The target is a UmuC domain-containing protein from Lactococcus, possibly a single domain of it.

Target sequence: MGLYIQSNLQILEILATFTSRAEIHPYSIDESFLDVTESLDYFFPDEGDYYKKMDLMAQKIQRAIYHQTGLYVTIGMGDNPLLAKLAMDNYAKHSANMRALIRYEDVEEKVWSIQEMTDFWGD

Starting minibinder sequence: MSKAELREELRELLLSIKERTGGRLQRAVSDRPSSGRPPINPGSPFTRAFRADARAFRRILRARNQ

The predicted pose of the binder on its target:
């Protein structure tokens, strides 16, 4: 408990270097949601594709956390928190780079096809 | 309920989330491959909204599998 809580707090401090604290929502002791929409333009002003900016941002987050903590985090990305969580739980954790994206246009292919629900979400 | 009707319910759920959140881009980040841990602050507006959406989604998929 204590070491795990300290790791989560360190990760939250690192996340705060990529967006404002108001846009970070700690959800559980090992999961957070963050809205980086406004940060993407600051970090990637020459990239016009926001989903490409999202993946570039996720790579930066993974590198920063790994270099400072040794943990390689899993990142799900989506057009809303539900889609981001579904991307993380169903796709990112099974991919080599531990990242995945679900957009609204991907729902029929990537969301309706989900076969197993787990209790990972709580009650 | 038919699978076609459940697909429409899923579409309606996602539209309601889009209307509520204004279409802002979101990321979920986990420092572990594990999951299922309870929320730290279940009373927060963000957590309440997310859990309500997650319950609705879960009901739709469970009904699809019946």
């Amino acid at each position: 408990m204590g070491l795990y809580i300290q790791s989560n707090l360190q990760i939250l401090e690192i996340l705060a270097t990529f967006t404002s604290r108001a846009e970070i929502h700690p959800y559980s002791i090992d999961e957070s949601f963050l809205d980086v929409t406004e940060s993407l333009d600051y970090f990637f002003p020459d990239e016009g594709d926001y989903y490409k900016k999202m993946d570039l941002m996720a790579q930066k987050i993974q590198r920063a956390i790994y270099h400072q903590t040794g943990l390689y985090v899993t990142i799900g990305m989506g057009d809303n928190p539900l889609l981001a969580k579904l991307a993380m739980d169903n796709y990112a954790k099974h991919s080599a780079n531990m990242r995945a994206l679900i957009r609204y246009e991907d729902v029929e292919e990537k969301v309706w096809s989900i076969q197993e629900m787990t209790d990972f979400w709580g009650d | 309920m038919s699978k076609a009707e459940l697909r429409e319910e899923l579409r309606e759920l996602l539209l309601s989330i889009k209307e509520r959140t204004g279409g802002r881009l979101q990321r979920a980040v986990s420092d572990r491959p594990s999951s299922g841990r309870p929320p730290i602050n279940p009373g927060s507006p963000f957590t309440r909204a997310f859990r309500a959406d997650a319950r609705a989604f879960r009901r739709i998929l469970r009904a699809r599998n019946q």

Every structure and every effect on binding described here comes from computation, with outcomes judged by an interface score rather than by experiment.

How does L14M, in the binder's first helix, compare with the starting design?

Prediction: The modelled interface improves, and this variant becomes the incumbent. Met14 lies against target Leu83, Tyr104 and Val107, just as leucine does. Nearby, binder Leu10 gains contact with target Val111 and binder Lys18 gains a backbone hydrogen bond to target Tyr104, while binder Ile17 loses touch with target Leu82. Flexible methionine may let the helix settle better on this hydrophobic patch.

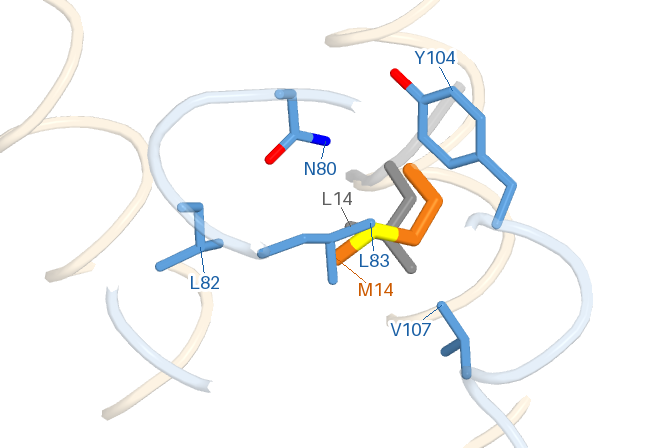
L14M is shown with target Leu83, Tyr104 and Val107, with the old side chain gray, the new one orange and target residues blue. Dashes in these pictures mark polar contacts in a single prediction; the text goes by what most predictions agree on, which may be fewer bonds.

What happens when R27F is added in the binder's strand?

Prediction: The variant is far superior by the score, making L14M+R27F the incumbent. Arg27 places a charge among target Val36, Met54, Met57, Ala58, Ile75 and Met77, and hydrogen-bonds to the Met54 backbone. Phenylalanine gives up that bond but keeps all those neighbors, adds target Ile61 and preserves the backbone pairing with target Leu34. An aromatic ring probably suits this nonpolar pocket because it avoids the cost of burying a charge. The gain comes despite binder Arg24 losing a salt bridge to target Glu23 and binder Gln26 losing a hydrogen bond to target Asp35.

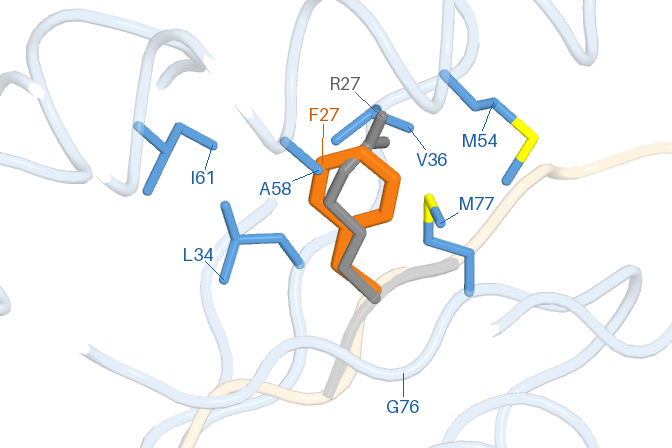
R27F is shown with target Leu34, Val36, Met54, Ala58, Ile61 and Met77.

What does R11H do in the binder's first helix?

Prediction: It is tolerated, with essentially no change, and L14M+R27F remains the incumbent. Neither arginine nor histidine makes lasting contact with the target, so the position appears to contribute little.

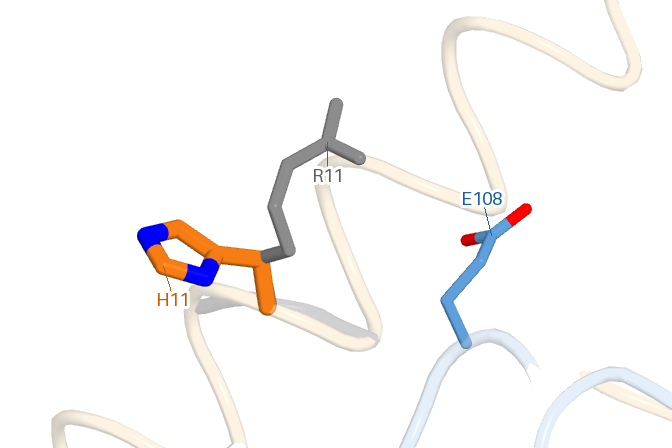
R11H is shown with target Glu108.

How does F50M fare in the binder's second helix?

Prediction: The score rates it about level with the incumbent, which stays. Both side chains touch target Tyr27, Phe33, Pro81, Leu82 and Lys85, and methionine trades target Trp121 for Phe120. Despite the aromatic neighbors, a sizable nonpolar side chain without a ring seems sufficient.

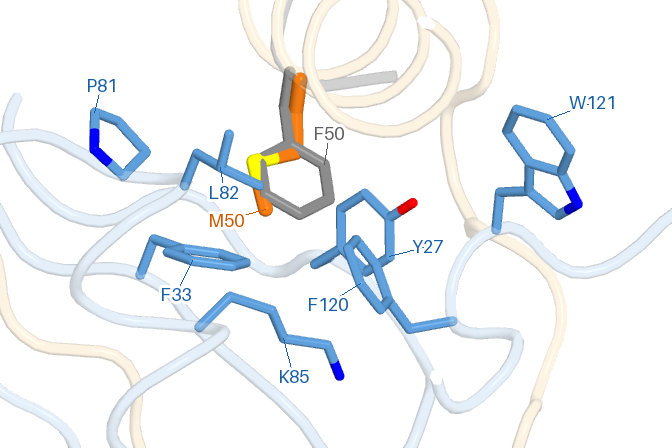
F50M is shown with target Tyr27, Phe33, Pro81, Leu82, Lys85, Phe120 and Trp121.

What is the effect of F57L, farther along that helix?

Prediction: The modelled interface neither improves nor deteriorates, so the substitution is not kept. Leucine reaches the same target residues as phenylalanine: Leu82, Leu86, Val111 and Met117. Binder Lys3 and Leu61 gain contact with target Trp112, while binder Leu10 loses target Val111. Either hydrophobic shape apparently covers this patch adequately.

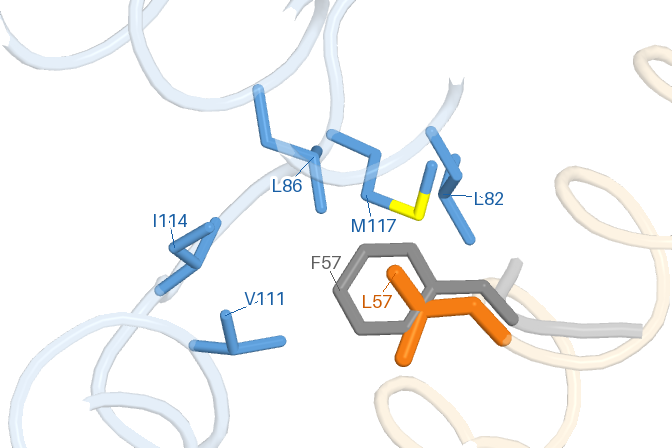
F57L is shown with target Leu82, Leu86, Val111 and Met117.

How does L25K, in the loop before the binder's strand, compare with the incumbent?

Prediction: The two perform alike in silico, and the incumbent stands. Leucine rests on target Tyr50 and Met54. Lysine lies along target Leu40, Tyr51 and Met54, hydrogen-bonds to Tyr51 and forms a salt bridge with target Asp79. Both keep the backbone hydrogen bonds to target Val36 and Thr37. The new polar contacts may only repay the cost of drawing lysine's charge away from water.

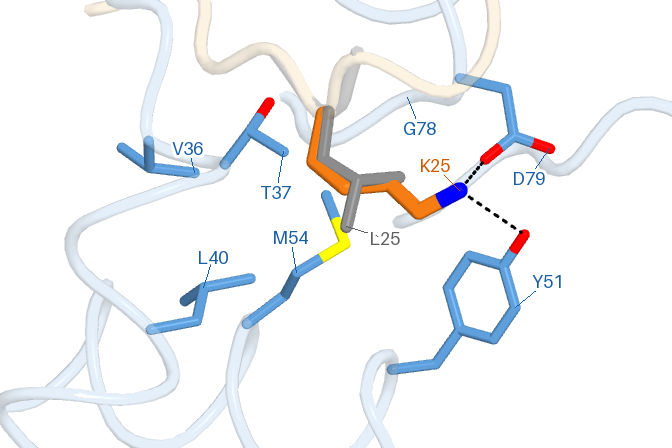
L25K is shown with target Val36, Thr37, Leu40, Tyr51, Met54 and Asp79.

What follows from R64G, near the end of the binder's second helix?

Prediction: The variant underperforms in silico and is set aside. Arginine leans on target Trp112 and hydrogen-bonds to the backbone of target Trp112, Ile114 and Gln115. Glycine has no stable contact with the target, and binder Phe50 also loses target Trp121. Removing the side chain probably loosens this end of the interface, though this variant alone cannot separate lost packing, lost hydrogen bonds and glycine's tendency to weaken helices.

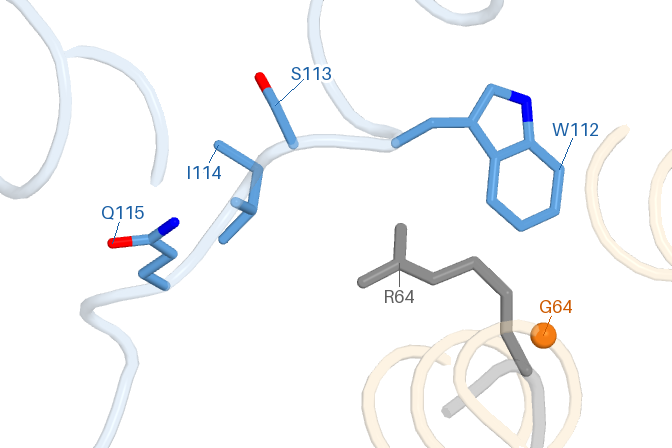
R64G is shown with target Trp112, Ser113, Ile114 and Gln115.

What does the charge reversal R51E do in the binder's second helix?

Prediction: It is predicted to be neutral and is not carried forward. Arginine only grazes target Tyr27, whereas glutamate lies against it and forms a hydrogen bond. Such a bond at the rim of an interface competes with water, which may explain the lack of benefit.

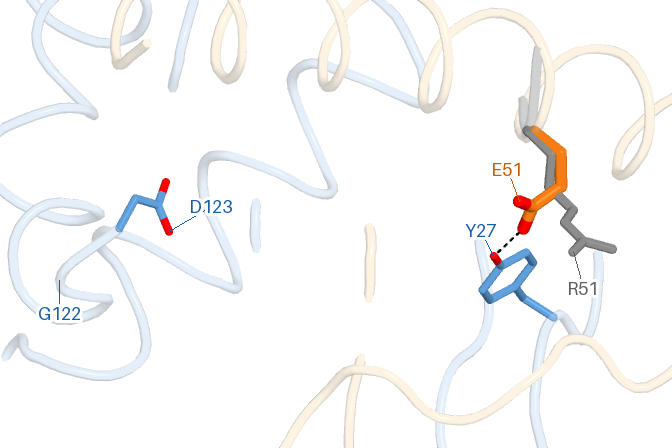
R51E is shown with target Tyr27, Gly122 and Asp123.

How does the binder respond to L6A in its first helix?

Prediction: The variant is neither superior nor inferior by the score, and the incumbent holds. Alanine still touches target Trp112, as leucine does, and binder Lys3 now reaches that ring too. Leucine's extra bulk appears dispensable, perhaps because several binder residues share this tryptophan.

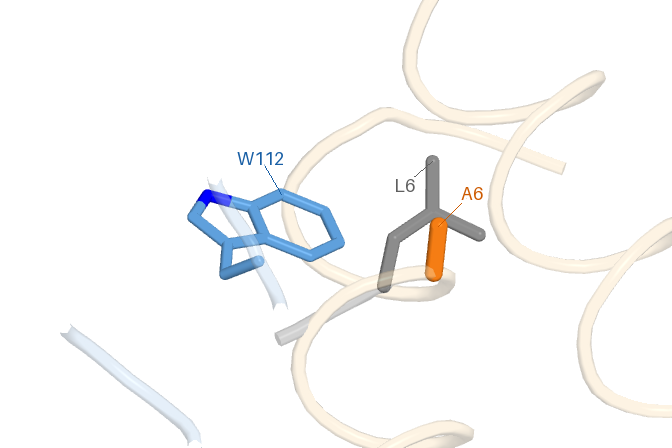
L6A is shown with target Trp112.

What comes of R58I in the binder's second helix?

Prediction: The modelled interface is about as good as before, so Arg58 stays. Arginine contacts target Met117 and forms a salt bridge with target Asp123. Isoleucine gives up both and meets target Trp121 instead. The new hydrophobic contact may offset the loss, or neither arrangement may contribute much.

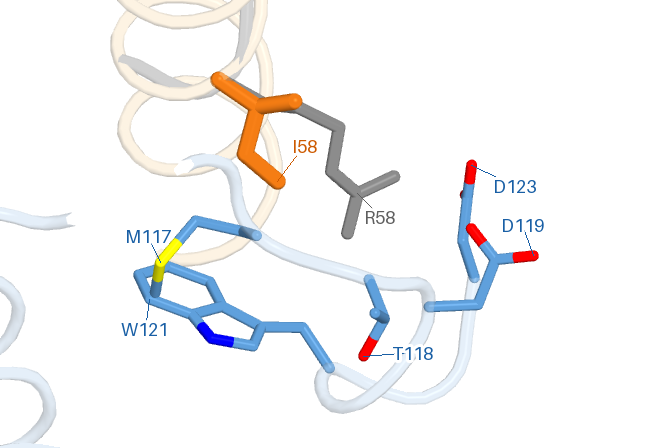
R58I is shown with target Met117, Trp121 and Asp123.

How does R32L fare in the loop after the binder's strand?

Prediction: In silico it matches the incumbent without replacing it. Both side chains lie against target Tyr4 and Asp30, and binder Ser30 shifts its hydrogen bond from the Asp30 backbone to that residue's side chain. Arg32 forms no salt bridge with the aspartate, which may be why its charge is expendable.

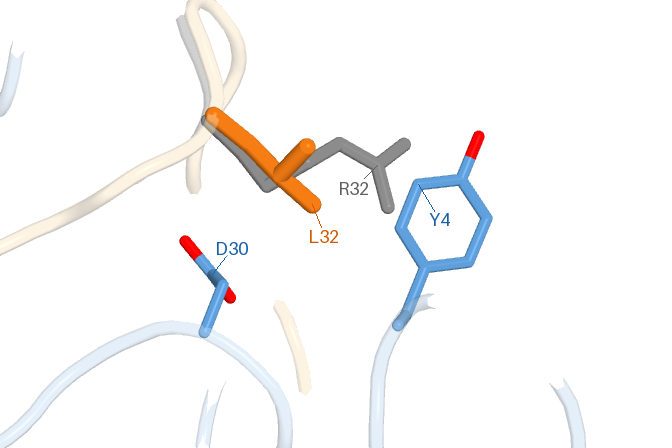
R32L is shown with target Tyr4 and Asp30.

What is the outcome of A54W in the binder's second helix?

Prediction: The substitution is tolerated but brings no advantage and is not adopted. Alanine touches only target Trp121, while tryptophan also reaches target Leu82, Lys85, Leu86 and Met117. Elsewhere, binder Asp31 meets target Leu71, binder Pro33 meets target Lys93, and binder Arg55 forms a salt bridge with target Asp123. The contacts do not explain why this broader footprint earns nothing.

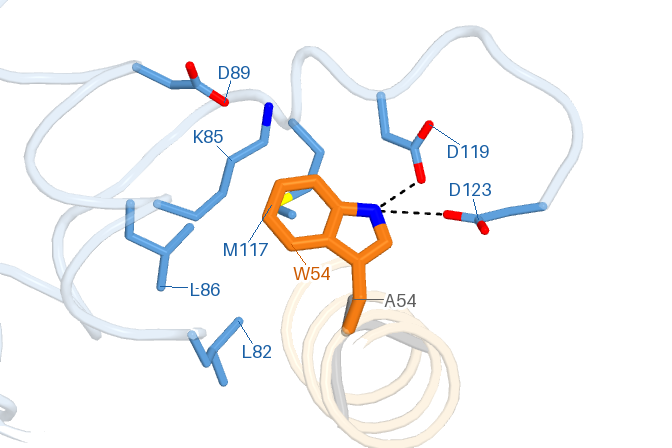
A54W is shown with target Leu82, Lys85, Leu86 and Met117.

What does G22E do in the loop after the binder's first helix?

Prediction: The score is essentially unmoved, and the incumbent remains. Glycine just brushes target Tyr104, and glutamate finds no consistent partner on the target. The added charge presumably sits in solvent.

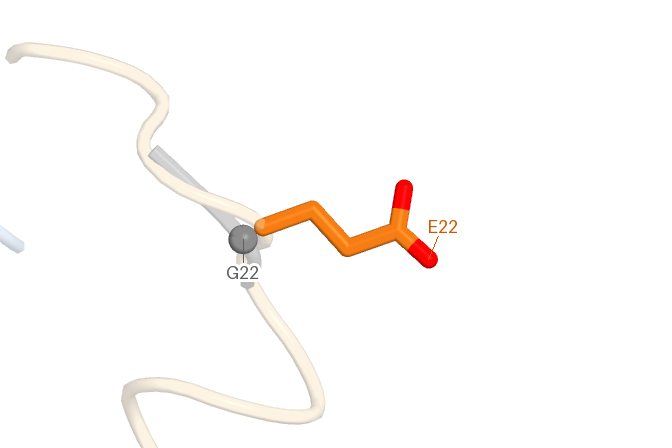
G22E is shown alone, with no target residue close enough to be drawn.

How does R55K, in the binder's second helix, compare?

Prediction: This variant is on a par with the incumbent in silico and is not retained. Arginine makes only glancing contact with target Asp123, and lysine has no persistent contact, so there seems little to lose.

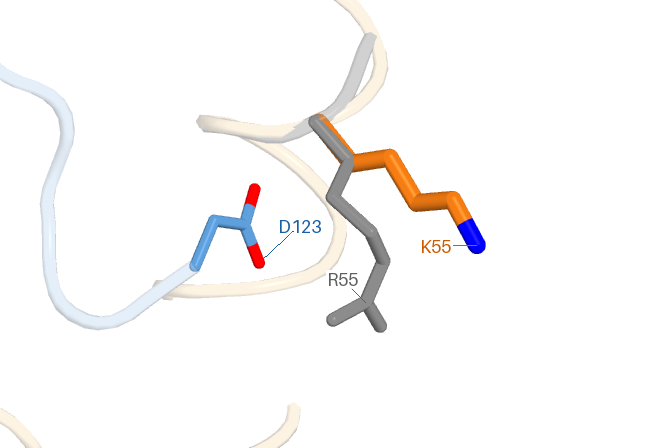
R55K is shown with target Asp123.

What is the effect of Q26Y in the binder's strand?

Prediction: The modelled interface holds steady, and Gln26 is kept. Tyrosine preserves glutamine's contacts with target Asp35, Asn80 and Pro81 and the backbone hydrogen bond with target Gly78, although binder Phe50 loses target Trp121. The ring finds no new partner, suggesting that backbone pairing matters more here than the choice between these side chains.

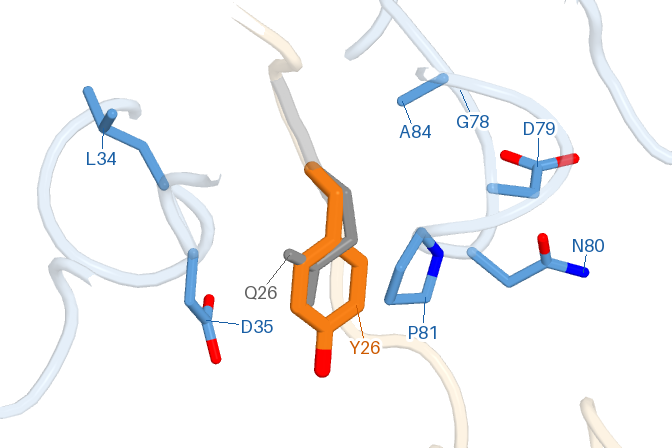
Q26Y is shown with target Asp35, Gly78, Asn80 and Pro81.

What happens with R64W, near the end of the binder's second helix?

Prediction: It is predicted to be tolerated, with no gain, and the incumbent is unchanged. Tryptophan loses arginine's hydrogen bonds to the target backbone but still rests on target Trp112. Binder Ile60 and Leu61 gain contact with Trp112, while binder Leu6 loses it and binder Leu10 loses target Val111. Set beside R64G, this suggests that those hydrogen bonds are replaceable when a substantial side chain supports the helix and covers Trp112.

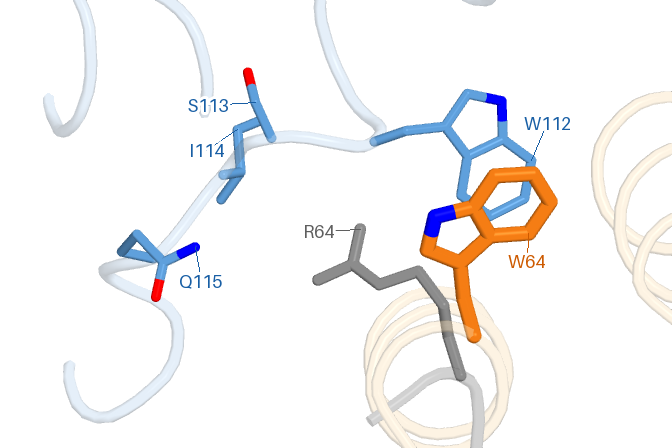
R64W is shown with target Trp112, Ser113, Ile114 and Gln115.

The best design overall is L14M+R27F, which is far superior to the start by the score and has a confidently predicted interface.

Final sequence: MSKAELREELRELMLSIKERTGGRLQFAVSDRPSSGRPPINPGSPFTRAFRADARAFRRILRARNQ

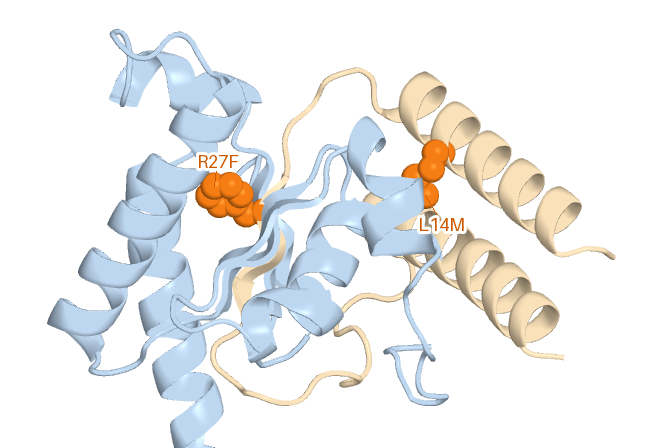
The final complex is shown with the target pale blue, the binder pale orange and the side chains changed by L14M+R27F as orange spheres.

The predictions favor a binder whose strand and adjoining loops, at positions 25 to 31, pair with the target's backbone while two helices cover nearby hydrophobic surfaces. The clearest preference is for phenylalanine over arginine at binder position 27, in the nonpolar pocket around target Val36, Met54, Ile61, Ile75 and Met77. Methionine is favored over leucine at binder position 14, against target Leu83, Tyr104 and Val107. Binder positions 50 and 57 accept the sizable hydrophobic residues tried, and position 64 does well with arginine or tryptophan against target Trp112.

The models disfavor a charge in the pocket at binder position 27 and glycine at position 64. They show no benefit from the extra polar contacts tried at binder positions 25 and 51, or from added bulk at 26 and 54, so more contacts alone do not make a better predicted interface.